# Side-chain edits in a minibinder against a bacterial RidA protein

The target was a bacterial RidA family protein. Its site spanned helices and neighboring loops, mixing charged and aromatic side chains.

Target sequence: MSRLTHISAPAGVSPATQYTHVVMGTGRFVAISGQLPLDKEGNLVGEGDPAAQARQVFDNLWHCLVAAGGSFRDVVKLTYFVTDMAYMPAIRSARDTYLDPARLPAASAVQVSALVSPQCLMEIEAYAVL

Starting binder, with 80 residues and three helices: NPVFEAMTREEKIDNIALNIEQLKFYLKELAKTKAKREKYKKANGGKMDKKMKDLNASVSIAQRLIAATADPIIELIDLL

Co-folded model of the target and the binder:
Amino acid sequence: MSRLTHISAPAGVSPATQYTHVVMGTGRFVAISGQLPLDKEGNLVGEGDPAAQARQVFDNLWHCLVAAGGSFRDVVKLTYFVTDMAYMPAIRSARDTYLDPARLPAASAVQVSALVSPQCLMEIEAYAVL
Amino acid sequence: NPVFEAMTREEKIDNIALNIEQLKFYLKELAKTKAKREKYKKANGGKMDKKMKDLNASVSIAQRLIAATADPIIELIDLL
Repeated sequence: MSRLTHISAPAGVSPATQYTHVVMGTGRFVAISGQLPLDKEGNLVGEGDPAAQARQVFDNLWHCLVAAGGSFRDVVKLTYFVTDMAYMPAIRSARDTYLDPARLPAASAVQVSALVSPQCLMEIEAYAVL
Repeated sequence: NPVFEAMTREEKIDNIALNIEQLKFYLKELAKTKAKREKYKKANGGKMDKKMKDLNASVSIAQRLIAATADPIIELIDLL
């Protein structure tokens, strides 16, 4: 079984501190639908609170990973959809509780005009290889 | 777990090693978040403000992740 390979700052690409440029591995491909800051009853957690919302979103991603037989060590890519880029520090703080900053996944962070509910400040999807 | 049962012995050993490295990370994270919480608790007189709630959440998350990471280690060892 292969471990994930992390390649930071390949030749011709600027360095980064908040993601790994290339993450690759061999195994079962897993796509995790974008998670919203909703609990298992579908109720919003942390209205107006990006830190609480981010924690709930990562907790939802964690449950999805467990269902696939994996963990956060298996994540190759995260995509952050936010309604304001100012929420990214709170998201990164929550991320650092779940993911090892020495082995960050590849990432994209984009600001969108709206999510499915205006009270959701973020949506995060993940890809993993087990 | 049928995924674990299907692994070769070498794959099981490799997965145990990966889970141990992840467990080491969460143990360090717990120690850091507990220390940060204790320092802030002394500075703010023990008040339950937002920062205190956020620090409590970080401790709780690390504790849950430690438990969840230990379970696959035990299961894989039993299948060796």

All structures and outcomes were computed, and none was confirmed experimentally. Each mutant was made from the current lead, initially the starting binder, and edits were carried forward only where stated.

## 1. Asn15 to Arg, Pro72 to Ala

Modeling suggested that, with Asn15 to Arg and Pro72 to Ala, the binder gained considerable affinity. In helix 2, Asn15 had rested against target Met1, whereas the longer, positive Arg15 formed a salt bridge with target Asp74. Binder Asn1, Val3 and Glu21 gained contacts with target Val66, Gly69 and Arg73, respectively, while binder Arg64 left target Trp62. Position 72 in helix 3 made no lasting contact, although removing proline may have steadied the helix. Both edits were carried forward.

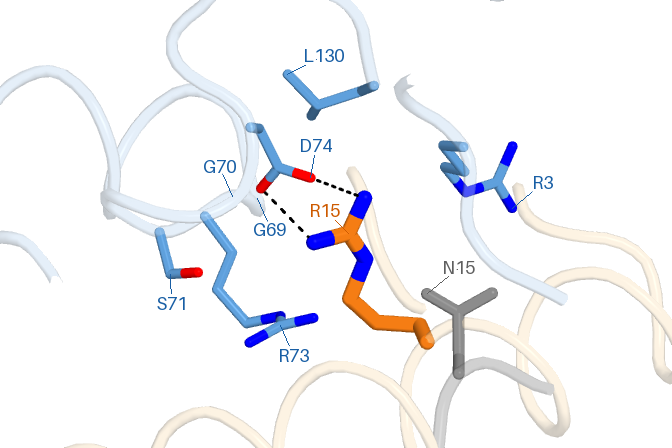
Asn15 to Arg near target Ser71 and Asp74, with the old side chain gray, the new one orange and target residues blue. In every panel, a dashed line is a polar contact in that particular model; a bond that most other predictions lack is treated as absent in the text.

## 2. Val3 to Arg, Arg15 to His, Leu18 to Tyr

Val3 to Arg, Arg15 to His and Leu18 to Tyr sent predicted binding sharply down from the current lead. The shorter, mostly neutral His15 lost the bridge to target Asp74, and binder Arg3 in helix 1 brought like charge near target Arg28. Tyr18 hydrogen-bonded to target Asp74, apparently without compensating.

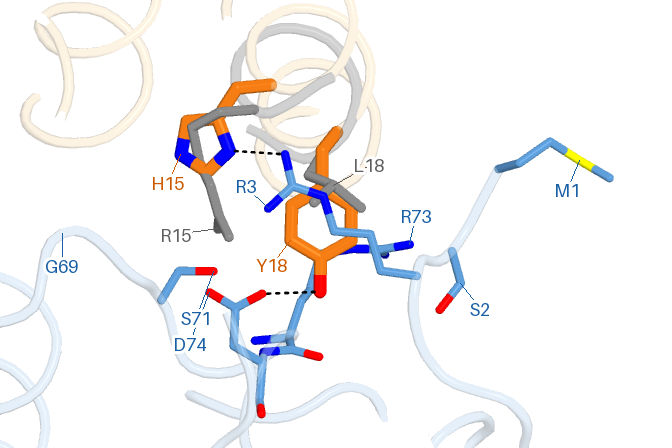
Leu18 to Tyr and Arg15 to His near target Gly69, Arg73 and Asp74.

## 3. Leu18 to Phe, Arg64 to Tyr

The mutant carrying Leu18 to Phe and Arg64 to Tyr was a weaker predicted binder than the current lead. Position 18 in helix 2 exchanged target Arg3 for Ser2, Arg73 and Asp74. In helix 3, position 64 traded a salt bridge with target Asp59 for packing against Trp62. The aromatic contacts may have been worth less than those they replaced.

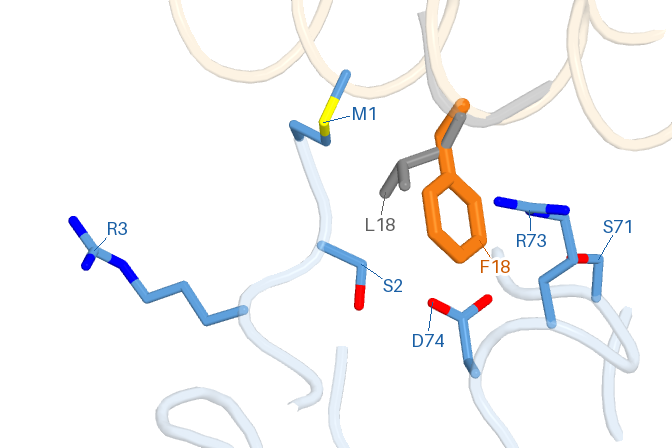
Leu18 to Phe near target Ser2, Arg3, Arg73 and Asp74.

## 4. Arg15 to Lys, Glu21 to Asp, Tyr26 to Phe

Together, Arg15 to Lys, Glu21 to Asp and Tyr26 to Phe were a predicted setback. Lys15 preserved the bridge to target Asp74, but the shorter Asp21 only grazed target Arg73. Phe26, lacking a hydroxyl, still lay against target Tyr98 but lost the hydrogen bond to its backbone. Small losses along helix 2 may have added up.

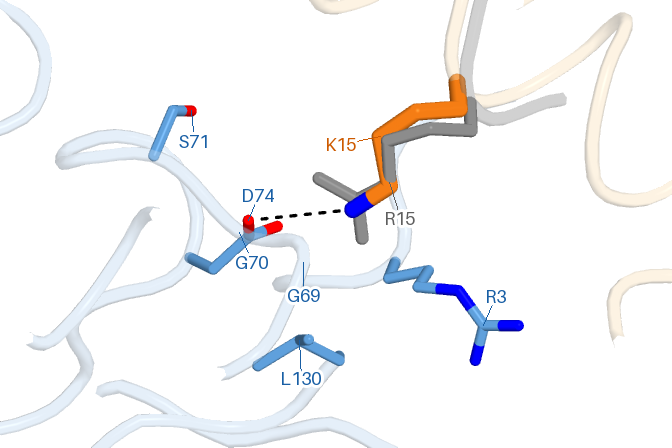
Arg15 to Lys near target Ser71 and Asp74.

## 5. Phe4 to Ser, Glu21 to Gln, Leu65 to Val

Modeling indicated that, upon Phe4 to Ser, Glu21 to Gln and Leu65 to Val, the binder lost much affinity. Phe4 in helix 1 had covered target Gly69, and Leu65 in helix 3 had met target Trp62 and Tyr98. Smaller side chains plausibly weakened both nonpolar contacts, but the mutant could not be placed reliably.

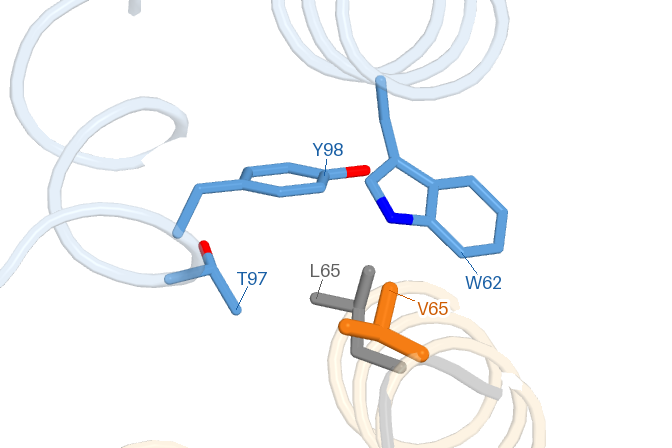
Leu65 to Val near target Trp62, Thr97 and Tyr98.

## 6. Met7 to Leu, Glu21 to Trp, Arg64 to Glu

With Met7 to Leu, Glu21 to Trp and Arg64 to Glu, computed binding fell far below that of the current lead. Glu64 replaced the salt bridge to target Asp59 with a probably repulsive pairing of acids. Trp21 stayed against target Arg73, while loop position 7 lost a marginal contact with target Gly69.

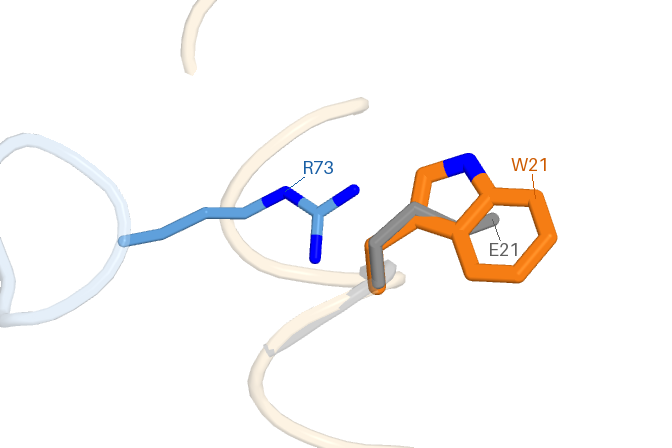
Glu21 to Trp beside target Arg73.

## 7. Glu11 to Trp, Glu21 to Gln

The mutant bearing Glu11 to Trp and Glu21 to Gln was predicted to bind about as well as the current lead. Trp11 in helix 2 merely brushed the target. Gln21 maintained the packing against target Arg73, suggesting that a negative charge was dispensable there.

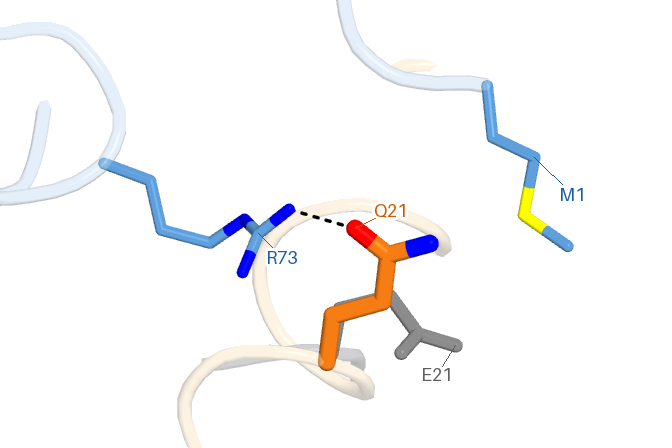
Glu21 to Gln near target Met1 and Arg73.

## 8. Lys50 to Phe, Asp54 to Ser, Ala57 to Val

Lys50 to Phe, Asp54 to Ser and Ala57 to Val amounted to a large predicted setback. Helix 3 lost two salt bridges, from Lys50 to target Asp49 and from Asp54 to target Arg55, while Val57 kept alanine's contact with Arg55. This patch appeared to favor complementary charges.

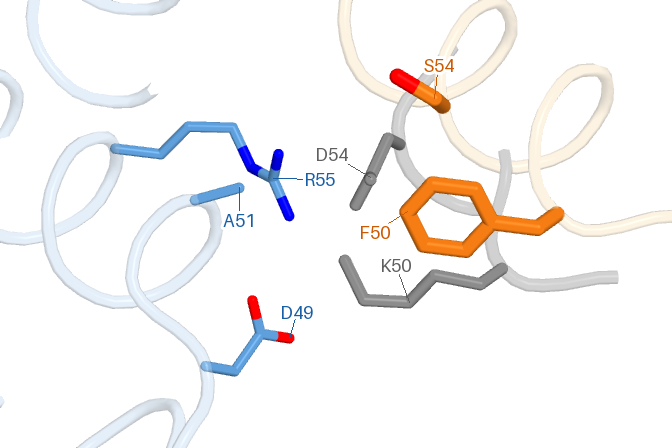
Lys50 to Phe and Asp54 to Ser near target Asp49, Ala51 and Arg55.

## 9. Arg15 to His, Glu21 to Asp, Arg64 to Ala

Modeling suggested that Arg15 to His, Glu21 to Asp and Arg64 to Ala cost the binder substantial affinity. Removing the two arginines eliminated the bridges to target Asp74 and Asp59, which probably outweighed a new one between Asp21 and target Arg73.

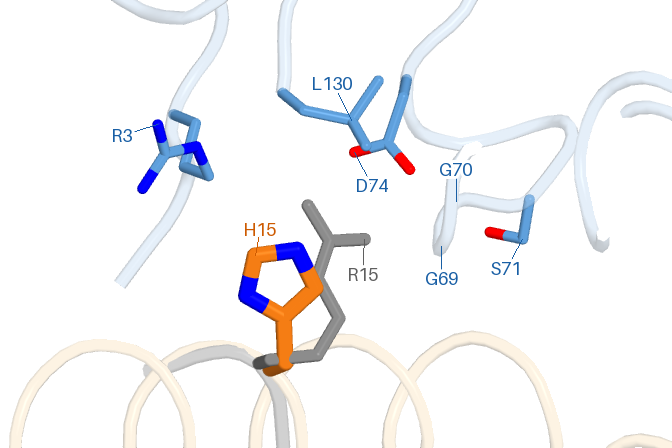
Arg15 to His near target Gly69, Asp74 and Leu130.

## 10. Arg15 to Tyr, Phe25 to Leu, Tyr26 to Trp

Arg15 to Tyr, Phe25 to Leu and Tyr26 to Trp took predicted binding steeply down. The original helix 2 residues had engaged target Asp74, the Leu99–Pro101 loop and Tyr98, respectively. No dependable binding arrangement emerged, so the new contacts remained unknown.

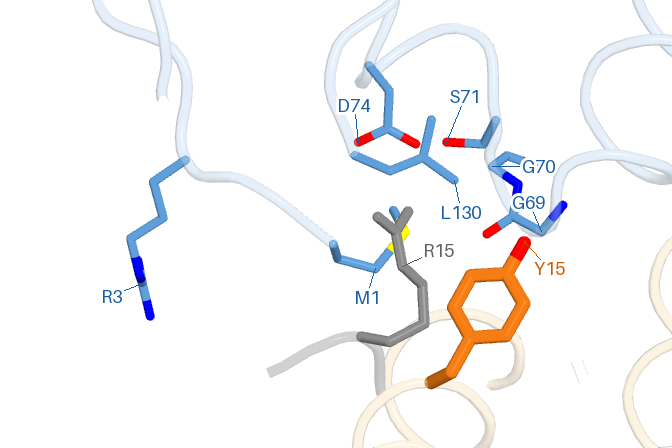
Arg15 to Tyr near target Gly69 and Asp74.

## 11. Glu11 to Asp, Arg15 to Ala, Glu21 to Ile

As a variant of the current lead, the mutant with Glu11 to Asp, Arg15 to Ala and Glu21 to Ile was expected to bind more weakly. Position 11 remained uninvolved, and Ile21 still met target Arg73. The small, uncharged Ala15 could not bridge to target Asp74, a likely contributor.

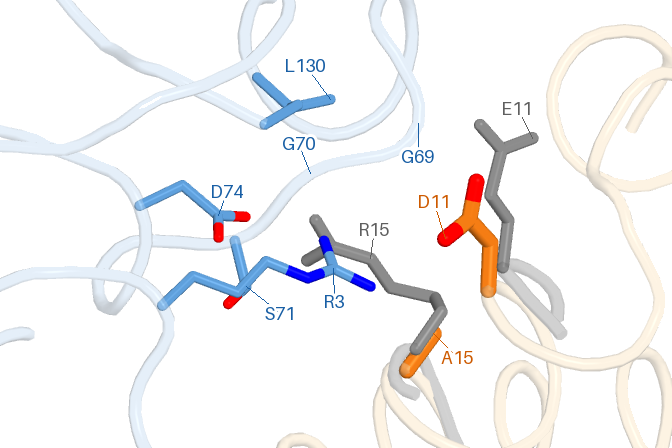
Arg15 to Ala and Glu11 to Asp near target Arg3, Asp74 and Leu130.

## 12. Glu21 to Thr, Ala57 to Val

The computed result for Glu21 to Thr and Ala57 to Val was a setback. The positions kept their respective target partners, Arg73 and Arg55. Binder Gln22 lost its hydrogen bond to target Ser71, but mutant 7 had tolerated that, so contacts explained little. Both new residues were beta-branched and may have suited their helices poorly.

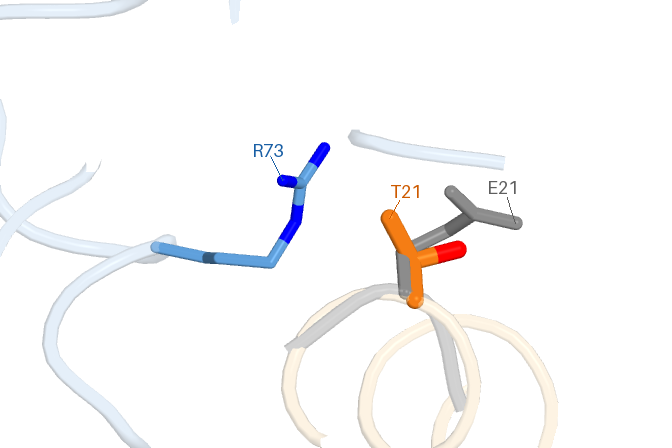
Glu21 to Thr beside target Arg73.

## 13. Met7 to Gln, Gln22 to Leu, Phe25 to Lys

Modeling indicated that, upon Met7 to Gln, Gln22 to Leu and Phe25 to Lys, affinity dropped greatly. The mutant's placement was uncertain. In helix 2, leucine could not reproduce the hydrogen bonds from Gln22 to target Ser71 and the Arg73 backbone, and lysine probably replaced the ring against target Leu99–Pro101 poorly.

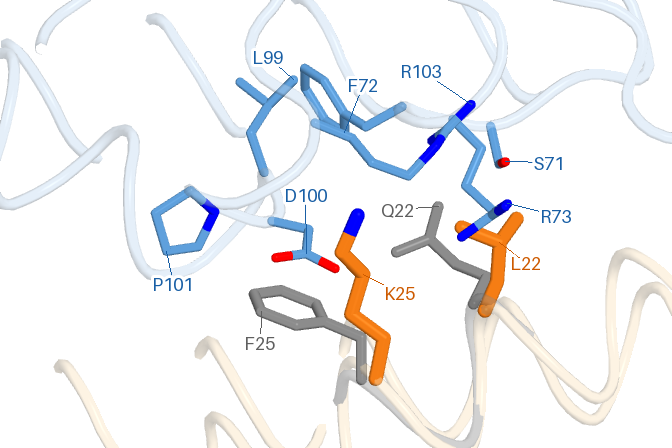
Phe25 to Lys and Gln22 to Leu, overlaid on the current lead's pose, near target Ser71, Arg73 and Leu99–Pro101.

## 14. Asp14 to Glu, Leu18 to Val, Ser58 to Asn

With Asp14 to Glu, Leu18 to Val and Ser58 to Asn, predicted binding rose above that of the current lead. In helix 2, Asp14 had scarcely reached target Arg3, whereas Glu14, one methylene longer, packed against it and formed a salt bridge, plausibly contributing to the gain. Position 18 shifted from target Arg3 to Arg73, and position 58 in helix 3 stayed peripheral. All three edits were carried forward.

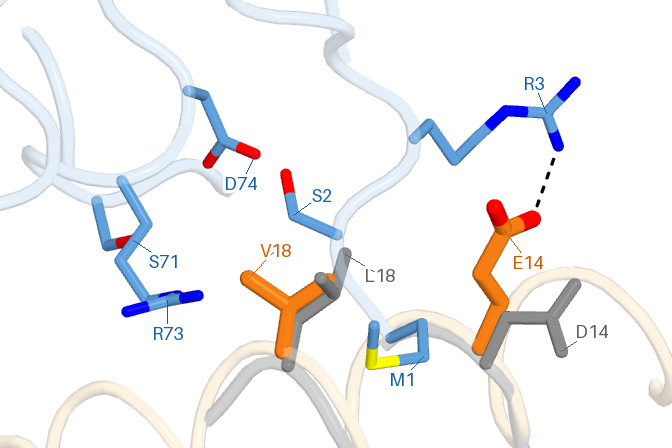
Leu18 to Val and Asp14 to Glu near target Arg3 and Arg73.

## 15. Lys28 to Arg, Glu29 to Arg, Ile61 to Val

The mutant combining Lys28 to Arg, Glu29 to Arg and Ile61 to Val was modeled as roughly equal to the current lead. In helix 2, Arg28 skimmed target Asp100, while Arg29 retained target Thr97 and added packing and a backbone hydrogen bond at Asp96. In helix 3, the smaller Val61 kept target Thr97 and Tyr98 but lost Arg55. Gain and loss may have canceled.

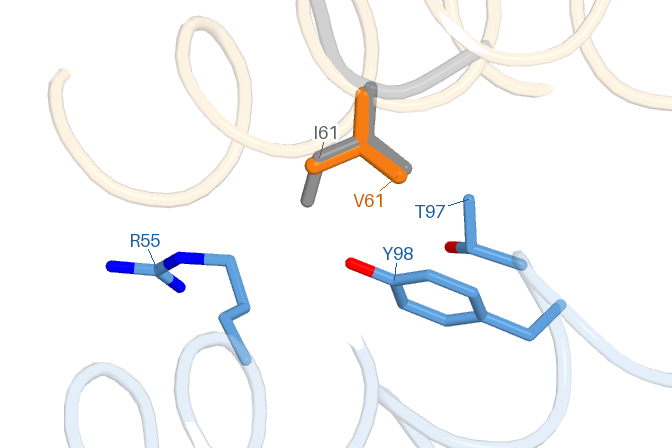
Ile61 to Val near target Arg55, Thr97 and Tyr98.

## 16. Ala6 to Lys, Glu29 to Arg, Thr33 to Leu

Ala6 to Lys, Glu29 to Arg and Thr33 to Leu made for a predicted improvement. Arg29 again hydrogen-bonded to the backbone of target Asp96, which glutamate's carboxylate was ill suited to do, and this may have helped now that binder Ile61 was intact. Leu33 in helix 2 lightly touched target Thr97, Lys6 in helix 1 found no steady partner, and binder Arg64 lost its bridge to target Asp59. All three edits were carried forward.

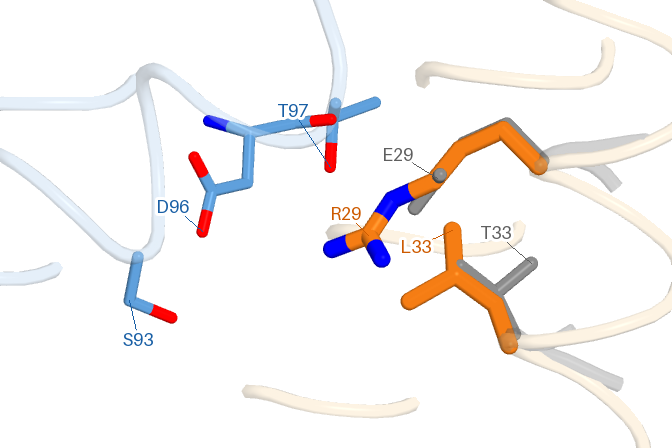
Glu29 to Arg and Thr33 to Leu near target Ser93, Asp96 and Thr97.

## 17. Met7 to Ala, Arg15 to Leu, Leu33 to Phe

Modeling suggested that, with Met7 to Ala, Arg15 to Leu and Leu33 to Phe, the binder lost considerable affinity. Nonpolar Leu15 met target Met1 instead of bridging to Asp74, and binder Glu21 and Gln22 lost contacts with target Arg73. Phe33 against target Thr97 and a restored bridge from Arg64 to target Asp59 apparently fell short of compensating.

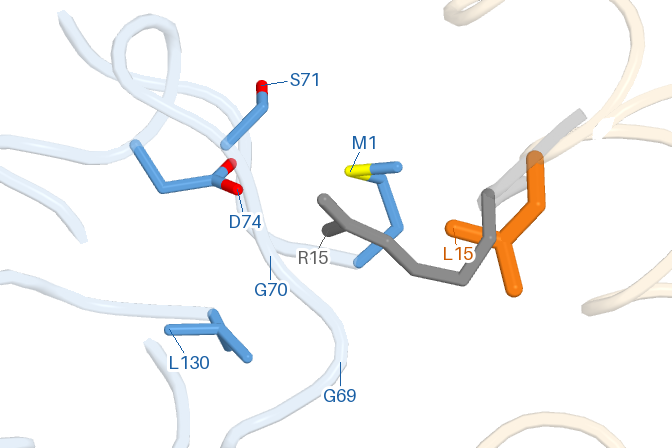
Arg15 to Leu near target Met1 and Asp74.

## Final design and target preferences

Mutant 16 was the best design overall, with far stronger predicted binding than the starting binder. It combined the edits of mutants 1, 14 and 16.

Final sequence: NPVFEKMTREEKIERIAVNIEQLKFYLKRLAKLKAKREKYKKANGGKMDKKMKDLNANVSIAQRLIAATADAIIELIDLL

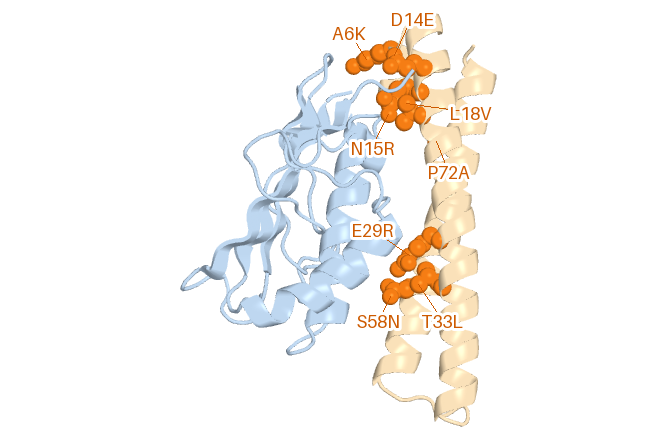
The final complex, with the target pale blue, the binder pale orange and side chains differing from the start as orange spheres.

No edit was tested alone, so individual preferences remained inferences. The predictions favored complementary charges: binder Arg15 against target Asp74, Glu14 against target Arg3, and Lys50 and Asp54 against target Asp49 and Arg55. They also favored hydrogen-bonding side chains, with Gln22 at target Ser71 and Arg73, and Arg29 at the target Asp96 backbone. Aromatic binder residues at 25 and 26 and large aliphatic ones at 61 and 65 suited the target surface formed by Trp62 and Thr97–Pro101. Binder position 21 accepted glutamate or glutamine.

The predictions argued against replacing binder Arg15, since every mutant that did so fared worse. They also disfavored stripping the charge pairs from helix 3, shrinking binder Phe4, Phe25 or Leu65, and adding like charges beside target Arg28 or Asp59.